# A minibinder against a Dyadobacter sorting domain protein

The target is the secretion system C-terminal sorting domain-containing protein from Dyadobacter sp. 50-39.

Target sequence, possibly one domain of the protein: MCSFLGSVSAVVSGNGSGCQSQADIEHACGTLPVKLVSFTATSESNTTLVAWLTAEERNSAVFEIEHSVTGRAWQKVGETAARGESNDPASYQWIHRNPAGGMNYYRLKMIDLDGTFTYSKIENLEFKIGLLSAGIVYPNPVCDKIHIDSNREIVSLKIVDLQGRTVYETSRLSRDGISVDRIAAGAYQIQMITKTGTVHTDRIIIF

Starting binder sequence: DSNLAYHRKKRMKALSPQRFVSIMEQALELADDPDEIRDLMYIIEFYYEHKEESGDASEDEFRLLREMLERVRERLSQ

Predicted starting complex, target first:
Amino acid sequence: MCSFLGSVSAVVSGNGSGCQSQADIEHACGTLPVKLVSFTATSESNTTLVAWLTAEERNSAVFEIEHSVTGRAWQKVGETAARGESNDPASYQWIHRNPAGGMNYYRLKMIDLDGTFTYSKIENLEFKIGLLSAGIVYPNPVCDKIHIDSNREIVSLKIVDLQGRTVYETSRLSRDGISVDRIAAGAYQIQMITKTGTVHTDRIIIF
Amino acid sequence: DSNLAYHRKKRMKALSPQRFVSIMEQALELADDPDEIRDLMYIIEFYYEHKEESGDASEDEFRLLREMLERVRERLSQ
């Protein structure tokens, strides 16, 4: 049971989460495990460096790094032991080695020794979406229109299903793109031919 | 570019879990390196998290998605 300390009469409760002074008495119930100065998520190549700085720590046990591709549903992806008690600043780092293509959201769950916790603010960053990162056709996955990089000199293309059947083909490419409205959702191979006859093949997902 | 990303996510969310799994298994059949498989894993995770938040899937459908994710994660660990 915790209550806010009244104006005067509250004395150390003796329940002993470290309340040993008048300042500690004022923090006896609801003391945060961590005084967080900063929390950042930055890209390093195809990884995320998650870093945070604490000014002081009280009763801290562990930092859990949580990740989301939506900003709403969270999964624990890592953890780092906290210092427990510290009056000195501490720096922490954790690397997300395989972040999602697209938006990535990160937060800390800062857990103290009694199991209570708080969250940091949310940090986000975006990695290039690329199931097939060849760059000739985009987007991939696609739901509306396929676009061709105009600098690649593609003059014709085919879209072929897993059984090798052509489901779409054209020798006239529009800068407006190619609608996938009439192509069933699925995974496909896209075969492209340049002016010089060179064949490029990519994989594409149509939703 | 952001509009295209929004439209892609909208149509994917509308797929039934059975159809989504069928499409992702086709994509996994085509994938032959760890980076491609990892990108597919994140697409599957995005779909799963959406269905979990919306509650728009049965327990059998969630099991289907979890089983696919487990297989993909095992491929990446090898």

All structures and changes in binding described here come from computation rather than measurement.

## The binder's helices and the loop at position 15

The first design, Leu15Ile/Met24Arg/Phe46Ile, is predicted to bind more weakly than the starting binder. It puts a β-branched residue in the loop after helix 1, a charge in helix 2 and an aliphatic side chain in place of a ring in helix 3. Neither binder can be placed reliably on the target, so contacts cannot explain the difference.

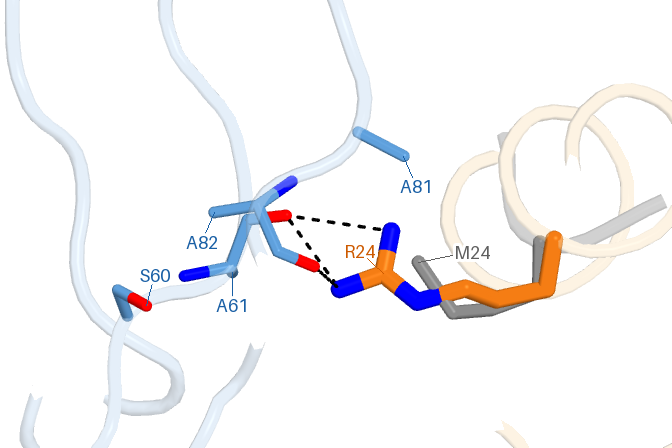
Met24Arg near target Ser60, Ala61, Ala81 and Ala82, with the old binder laid onto the new pose, the old side chain gray, the new one orange and target residues blue. Each close-up shows one of several predicted models, with close polar atoms joined by dashes; the text follows the consensus of the predictions, so the two can differ.

Gln26Met/Ala27Leu/Tyr42Ser, also made from the starting binder, has lower predicted affinity. Helix 2 becomes greasier and helix 3 loses an aromatic ring. The added hydrophobic surface does not, in this combination, give the binder a definite site.

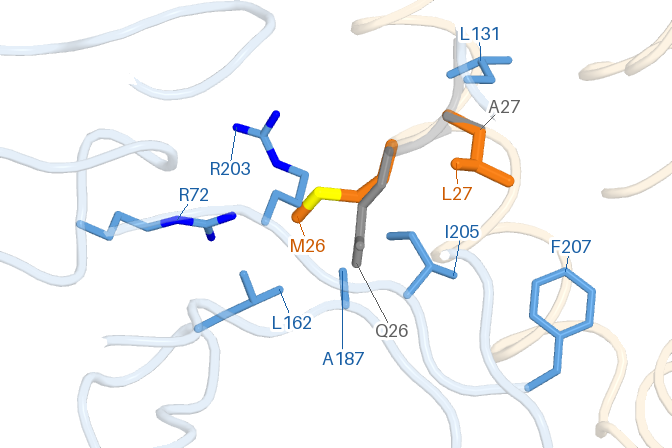
Gln26Met and Ala27Leu with target Leu162, Ala187, Arg203 and Ile205, the old binder laid onto the new pose.

Arg8Val/Leu15Lys/Arg19Ile is predicted to boost binding greatly and becomes the best design so far. The binder now has a well-defined place on the target. Its Val8, in helix 1, rests against target Pro141 and Val142, a nonpolar stretch of loop that plausibly suits a compact hydrophobe better than a long, charged arginine. Binder Lys15 lies against target Phe207, and lysine's methylene chain is a reasonable partner for a ring. Ile19, in helix 2, makes no persistent contact. Because the substitutions arrive together, none can take the credit alone, and all are carried forward.

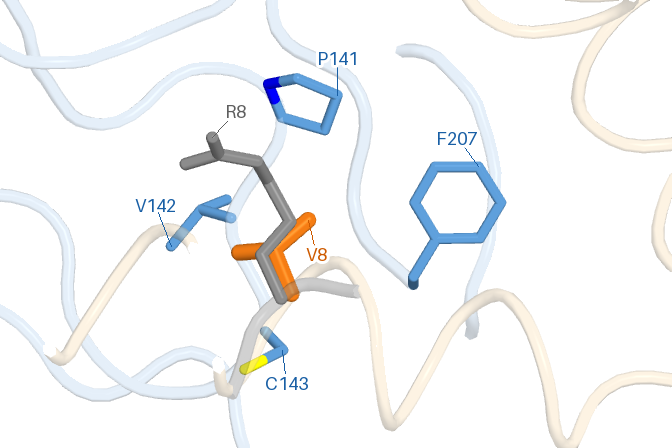
Arg8Val with target Pro141, Val142, Cys143 and Phe207, the old binder laid onto the new pose.

## The face around target Ala187 and Arg203

With Gln26Asn/Leu30Trp/Leu40Ile, predicted affinity is much lower. In the best design so far, Gln26 of helix 2 lies against target Leu162 and Ala187 and hydrogen-bonds to the Ala187 backbone. One turn along, binder Leu30 fits among target Leu162, Ala187, Tyr188 and Arg203, while Leu40 in helix 3 just grazes target Leu132 and Ile205. Asparagine may be too short for that hydrogen bond and tryptophan too large for the site, but the new design has no dependable placement in which to check either idea.

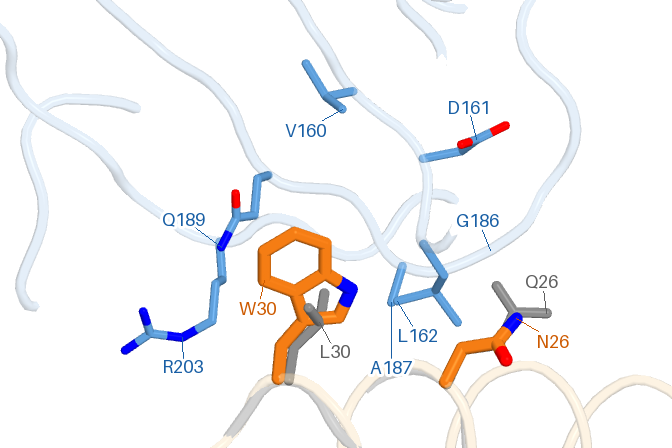
Leu30Trp and Gln26Asn laid onto the earlier pose, with target Leu162, Ala187, Gln189 and Arg203.

Asp1His/Asn3Lys/Glu36Asp is predicted to diminish binding sharply, and the binder's position becomes uncertain. Its Asp1 and Asn3 have no regular partners on the target, whereas Glu36 in helix 3 lies alongside target Arg203 and forms a salt bridge with it. Aspartate keeps the charge but is one methylene shorter, so lost reach is a possible cause. The added positive charge at the start of helix 1, where it opposes the helix dipole, could also contribute.

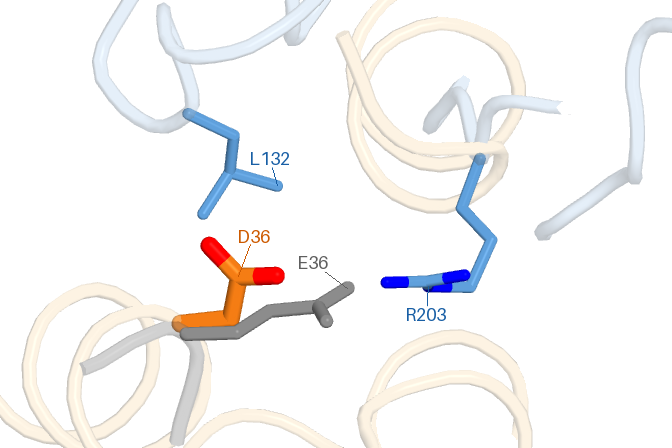
Glu36Asp laid onto the earlier pose, with target Leu132 and Arg203.

The design carrying Leu30Ser/Ala31Arg is predicted to bind far more weakly and no longer settles on a site. Serine offers little to replace the nonpolar surface that binder Leu30 presents to target Leu162, Ala187 and Tyr188. In the following binder loop, Ala31 only brushes target Arg203, and an arginine there could bring two positive charges together.

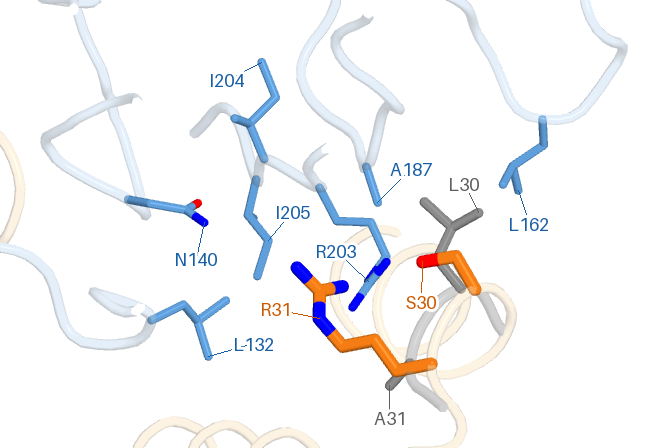
Leu30Ser and Ala31Arg laid onto the earlier pose, with target Leu162, Ala187, Arg203 and Ile205.

## The binder's N-terminus and the patch around target Ile205 and Phe207

Under Ser2Gly/Ile23Ala, the modelled interface deteriorates severely, leaving no clear binding mode. Binder Ser2 has no lasting contact to lose, but Ile23 in helix 2 nestles against target Ala185, Gly186 and Phe207. Alanine and glycine leave room for a partner's side chain to come close, and a lone methyl at position 23 probably cannot fill that room.

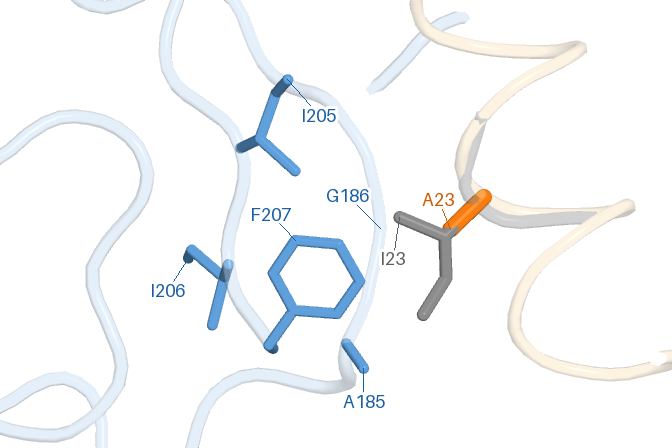
Ile23Ala laid onto the earlier pose, with target Ala185, Gly186 and Phe207.

Asp1Gly/Ser2Phe/His7Asp leaves predicted affinity about the same. The binder shifts, and its previously unengaged N-terminus reaches the target, with Gly1 skimming target Lys128 and Phe2 lying on target Leu131. Binder Leu4 also picks up target Pro141, while position 7 stays at the edge of target Cys143. These extra peripheral contacts bring no net predicted benefit, and the substitutions are not kept.

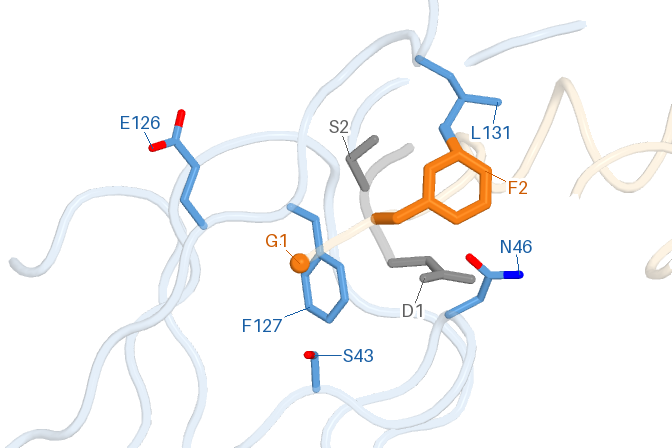
Ser2Phe and Asp1Gly with target Glu126, Phe127 and Leu131, the old binder laid onto the new pose.

Predicted affinity is far lower for Ile23Val/Gln26Ser/Ala27Arg, which cannot be positioned with any certainty. These residues all belong to the target-facing side of helix 2. Valine trims the side chain that meets target Phe207, and serine is probably too short to keep Gln26's hydrogen bond to target Ala187. Arginine brings bulk and charge where binder Ala27 sits against target Ile205. Any or all of these could be responsible.

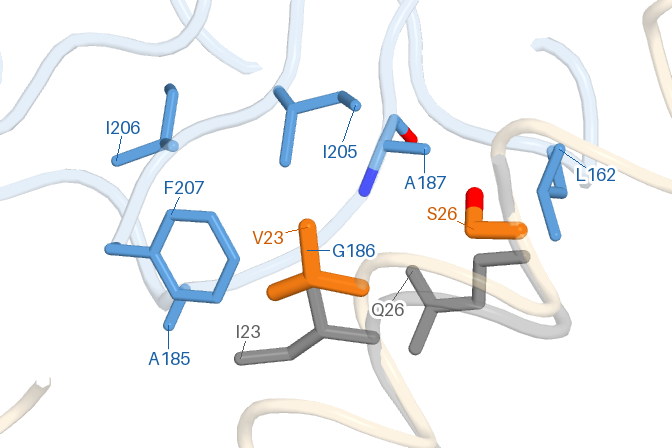
Ile23Val and Gln26Ser laid onto the earlier pose, with target Leu162, Gly186, Ala187 and Phe207.

Leu40Phe/Ile43Val, both in helix 3, is predicted to diminish binding greatly, although the binder still finds a defined position. Phe40 makes fuller contact with target Ile205 than Leu40 does. Val43, however, gives up the contacts that Ile43 makes with target Leu131 and Pro141. That loss may outweigh the gain, or the larger ring may hold helix 3 away from the surface.

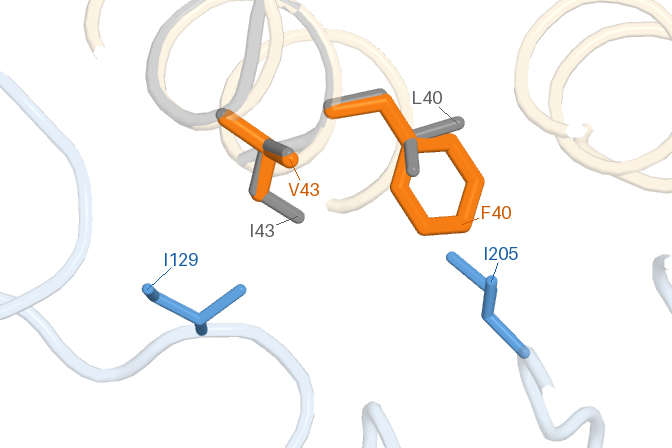
Ile43Val and Leu40Phe with target Ile129 and Ile205, the old binder laid onto the new pose.

With Arg11Pro/Ile23Val, the binder is predicted to bind more weakly. Both positions keep their partners: target Cys143 and Phe207 for Pro11, and target Ala185, Gly186 and Phe207 for Val23. Yet the binder moves. Its Gln26 gains target Gly186, while its Val8 loses target Val142 and its Glu36 no longer lies against target Arg203. Proline lacks the amide hydrogen that a helix normally uses, so distortion of helix 1 is one plausible cause, and the smaller valine is another.

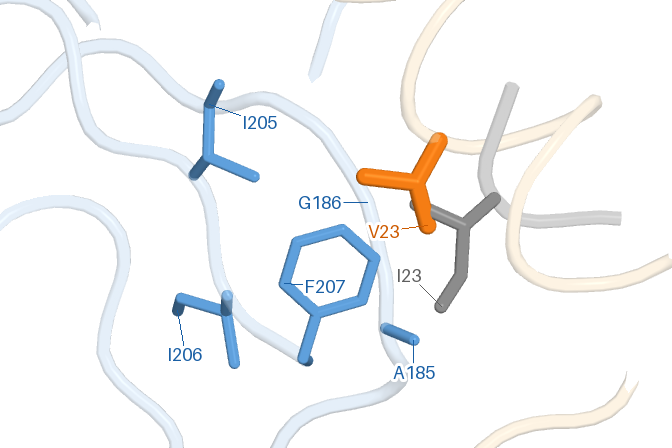
Ile23Val with target Ala185, Gly186, Ile205 and Phe207.

The modelled interface deteriorates with Asn3His/Tyr6Asn/Ala31Gln. In helix 1, His3 makes new contacts with target Glu126 and Ile129, including a hydrogen bond to the glutamate, while position 6 remains unengaged. Binder Gln31 lightly touches target Leu132 as well as Arg203. The binder also shifts and loses the packing between its Glu36 and target Arg203, though the contacts alone do not establish why the balance is unfavorable.

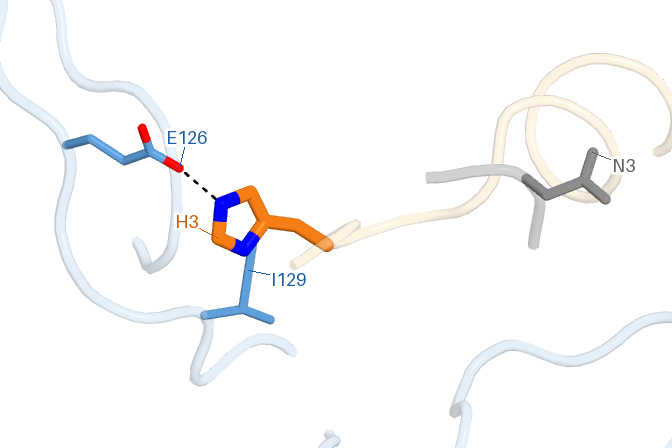
Asn3His with target Glu126 and Ile129, the old binder laid onto the new pose.

Tyr6Ile/Arg11Gln/Ile23Leu is predicted to bind much more weakly, with no trustworthy arrangement on the target. Binder Tyr6 has no consistent target contact, but Arg11 lies along target Cys143 and Phe207, where glutamine would offer less reach and no charge. Leucine matches Ile23 in size but branches farther from the backbone. If that substitution contributes, the site beside target Gly186 is sensitive to shape as well as volume.

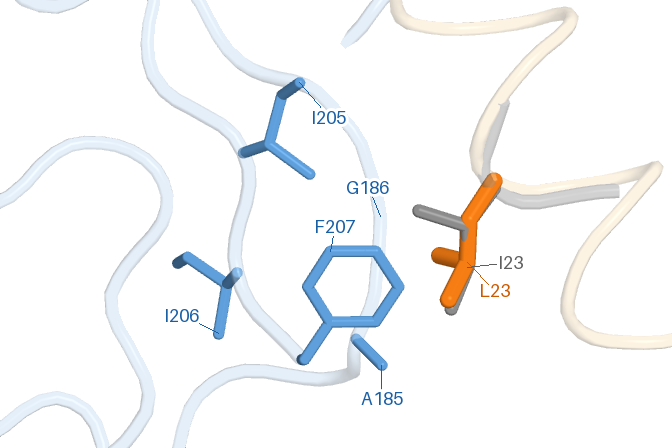
Ile23Leu laid onto the earlier pose, with target Ala185, Gly186 and Phe207.

## Helices 2 and 3 and the loop between them

Leu30Phe/Asp39Tyr/Leu40Tyr leaves predicted binding essentially unchanged. Binder Phe30 keeps all of leucine's partners and adds target Gln189. In helix 3, Tyr39 retains Asp39's contact with target Leu132, extends to target Ile129, Asn140 and Pro141, and hydrogen-bonds to the Asn140 backbone. Binder Tyr40 leans on target Ile205.

The binder shifts too, bringing its Leu4 to target Pro141, its Glu29 to target Leu162, and its Arg38 into a main-chain hydrogen bond with target Gly101. Packing between binder Glu36 and target Arg203 is lost. The surface appears to accommodate these rings together without rewarding them, and they are not carried forward.

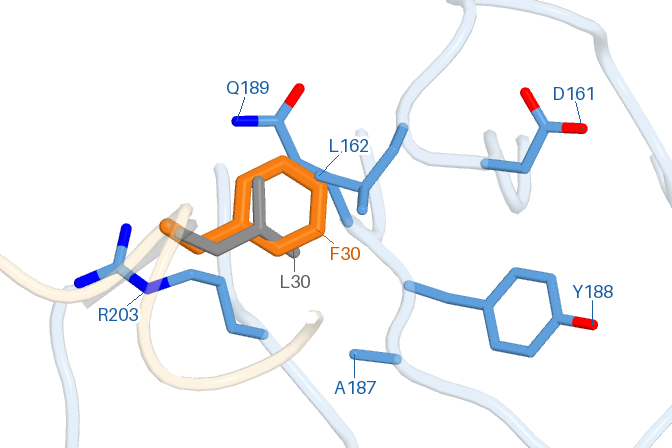
Leu30Phe with target Leu162, Ala187, Tyr188, Gln189 and Arg203, the old binder laid onto the new pose.

For Phe20Trp/Ile23Ala, predicted affinity is much lower and the binder loses its defined position. Phe20 and Ile23, on successive turns of helix 2, both press against target Phe207. Enlarging one evidently does not make up for shrinking the other. Both designs containing Ala23 fare very poorly, which casts suspicion on that substitution without clearing the tryptophan.

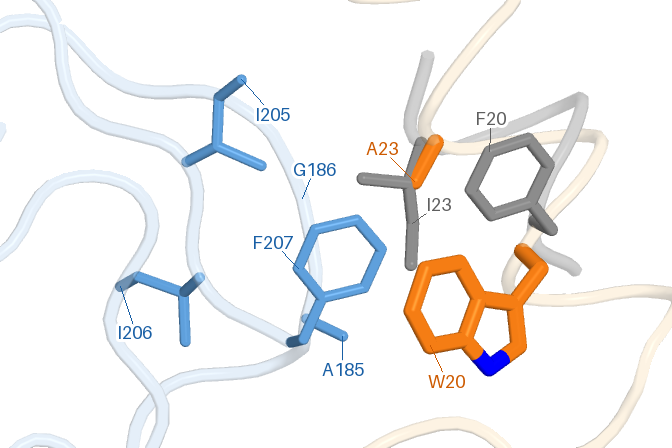
Ile23Ala and Phe20Trp laid onto the earlier pose, with target Ala185, Gly186 and Phe207.

His7Asn/Asp32Gln is predicted to bind more tightly and becomes the best design so far. Binder position 7 makes only glancing contact with target Cys143, before and after. In the loop between helices 2 and 3, Asp32's salt bridge to target Arg203 gives way to a glutamine that both hydrogen-bonds to the arginine and lies against it. Binder Glu36 loses its packing against Arg203 but keeps the salt bridge. With that charge already paired, a longer, neutral partner may serve better than a second carboxylate, though Asn7 could contribute too. Both substitutions are kept.

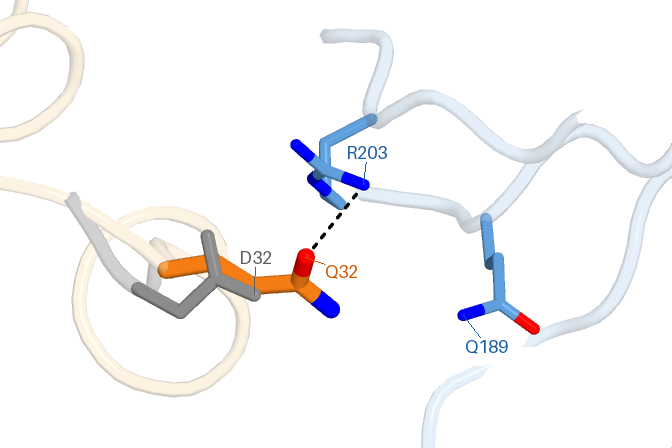
Asp32Gln with target Gln189 and Arg203, the old binder laid onto the new pose.

Made on that background, Ile23Val/Tyr42Phe/Glu49Asp is predicted to diminish binding. Val23 keeps isoleucine's partners, but the binder repositions. In helix 3, residue 42 moves from target Ala100 to Val69, Gly101 and Ile129, and the previously free position 49 reaches target Ala73. Binder Asn3 and Gln26 gain target Ile129 and Gly186, respectively, and binder Asn7 hydrogen-bonds to target Asp144. These gains do not explain the decline. A looser fit of valine is one possibility, consistent with the other Val23 designs.

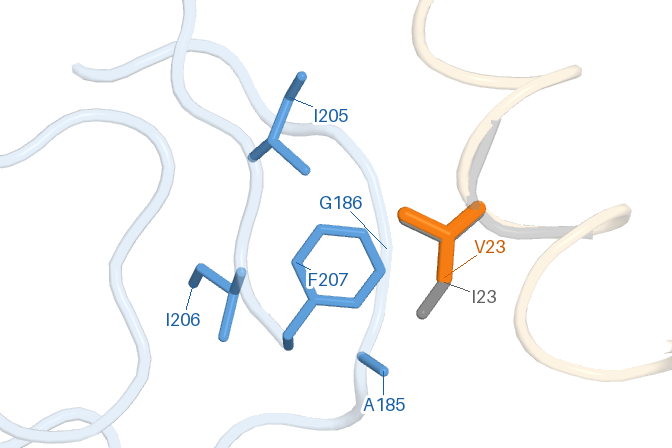
Ile23Val with target Ala185, Gly186 and Phe207, the old binder laid onto the new pose.

## The interface as a whole

The best design overall is Arg8Val/Leu15Lys/Arg19Ile plus His7Asn/Asp32Gln. It has a well-defined modelled interface and is predicted to bind far more tightly than the starting binder.

Its sequence is: DSNLAYNVKKRMKAKSPQIFVSIMEQALELAQDPDEIRDLMYIIEFYYEHKEESGDASEDEFRLLREMLERVRERLSQ

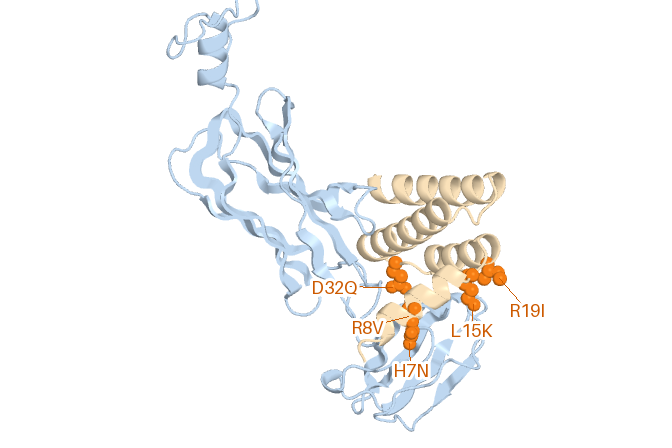
The whole final complex, with the target pale blue, the binder pale orange and side chains that differ from the start as orange spheres.

The predictions favor a binder that surrounds target Phe207 with nonpolar surface. Here that comes from binder Met12, Phe20, Ile23 and Met24 and the long side chains of Lys15 and Arg11, the latter also hydrogen-bonding to the Phe207 backbone. Along helix 2, they favor a small residue at 27 against target Ile205, a glutamine at 26 that reaches the target's Ala187 backbone, and leucine at 30 beside target Leu162, with phenylalanine tolerated in one combination. Aliphatic side chains, Val8 and Ile43, cover target Pro141. At target Arg203, the preferred arrangement is a neutral amide at binder position 32 and a glutamate at 36.

Since no substitution is tested alone, what to avoid remains an inference. Every design that replaces binder Ile23, whether with alanine, valine or leucine, has lower predicted affinity. The predictions also disfavor designs that shorten Gln26, Glu36 or Ile43, replace Arg11, enlarge Ala27, or put serine or tryptophan at 30. Additional contacts through the N-terminus or through new rings on helix 3 bring no predicted gain, so a close fit at the central positions appears to matter more than a wider footprint.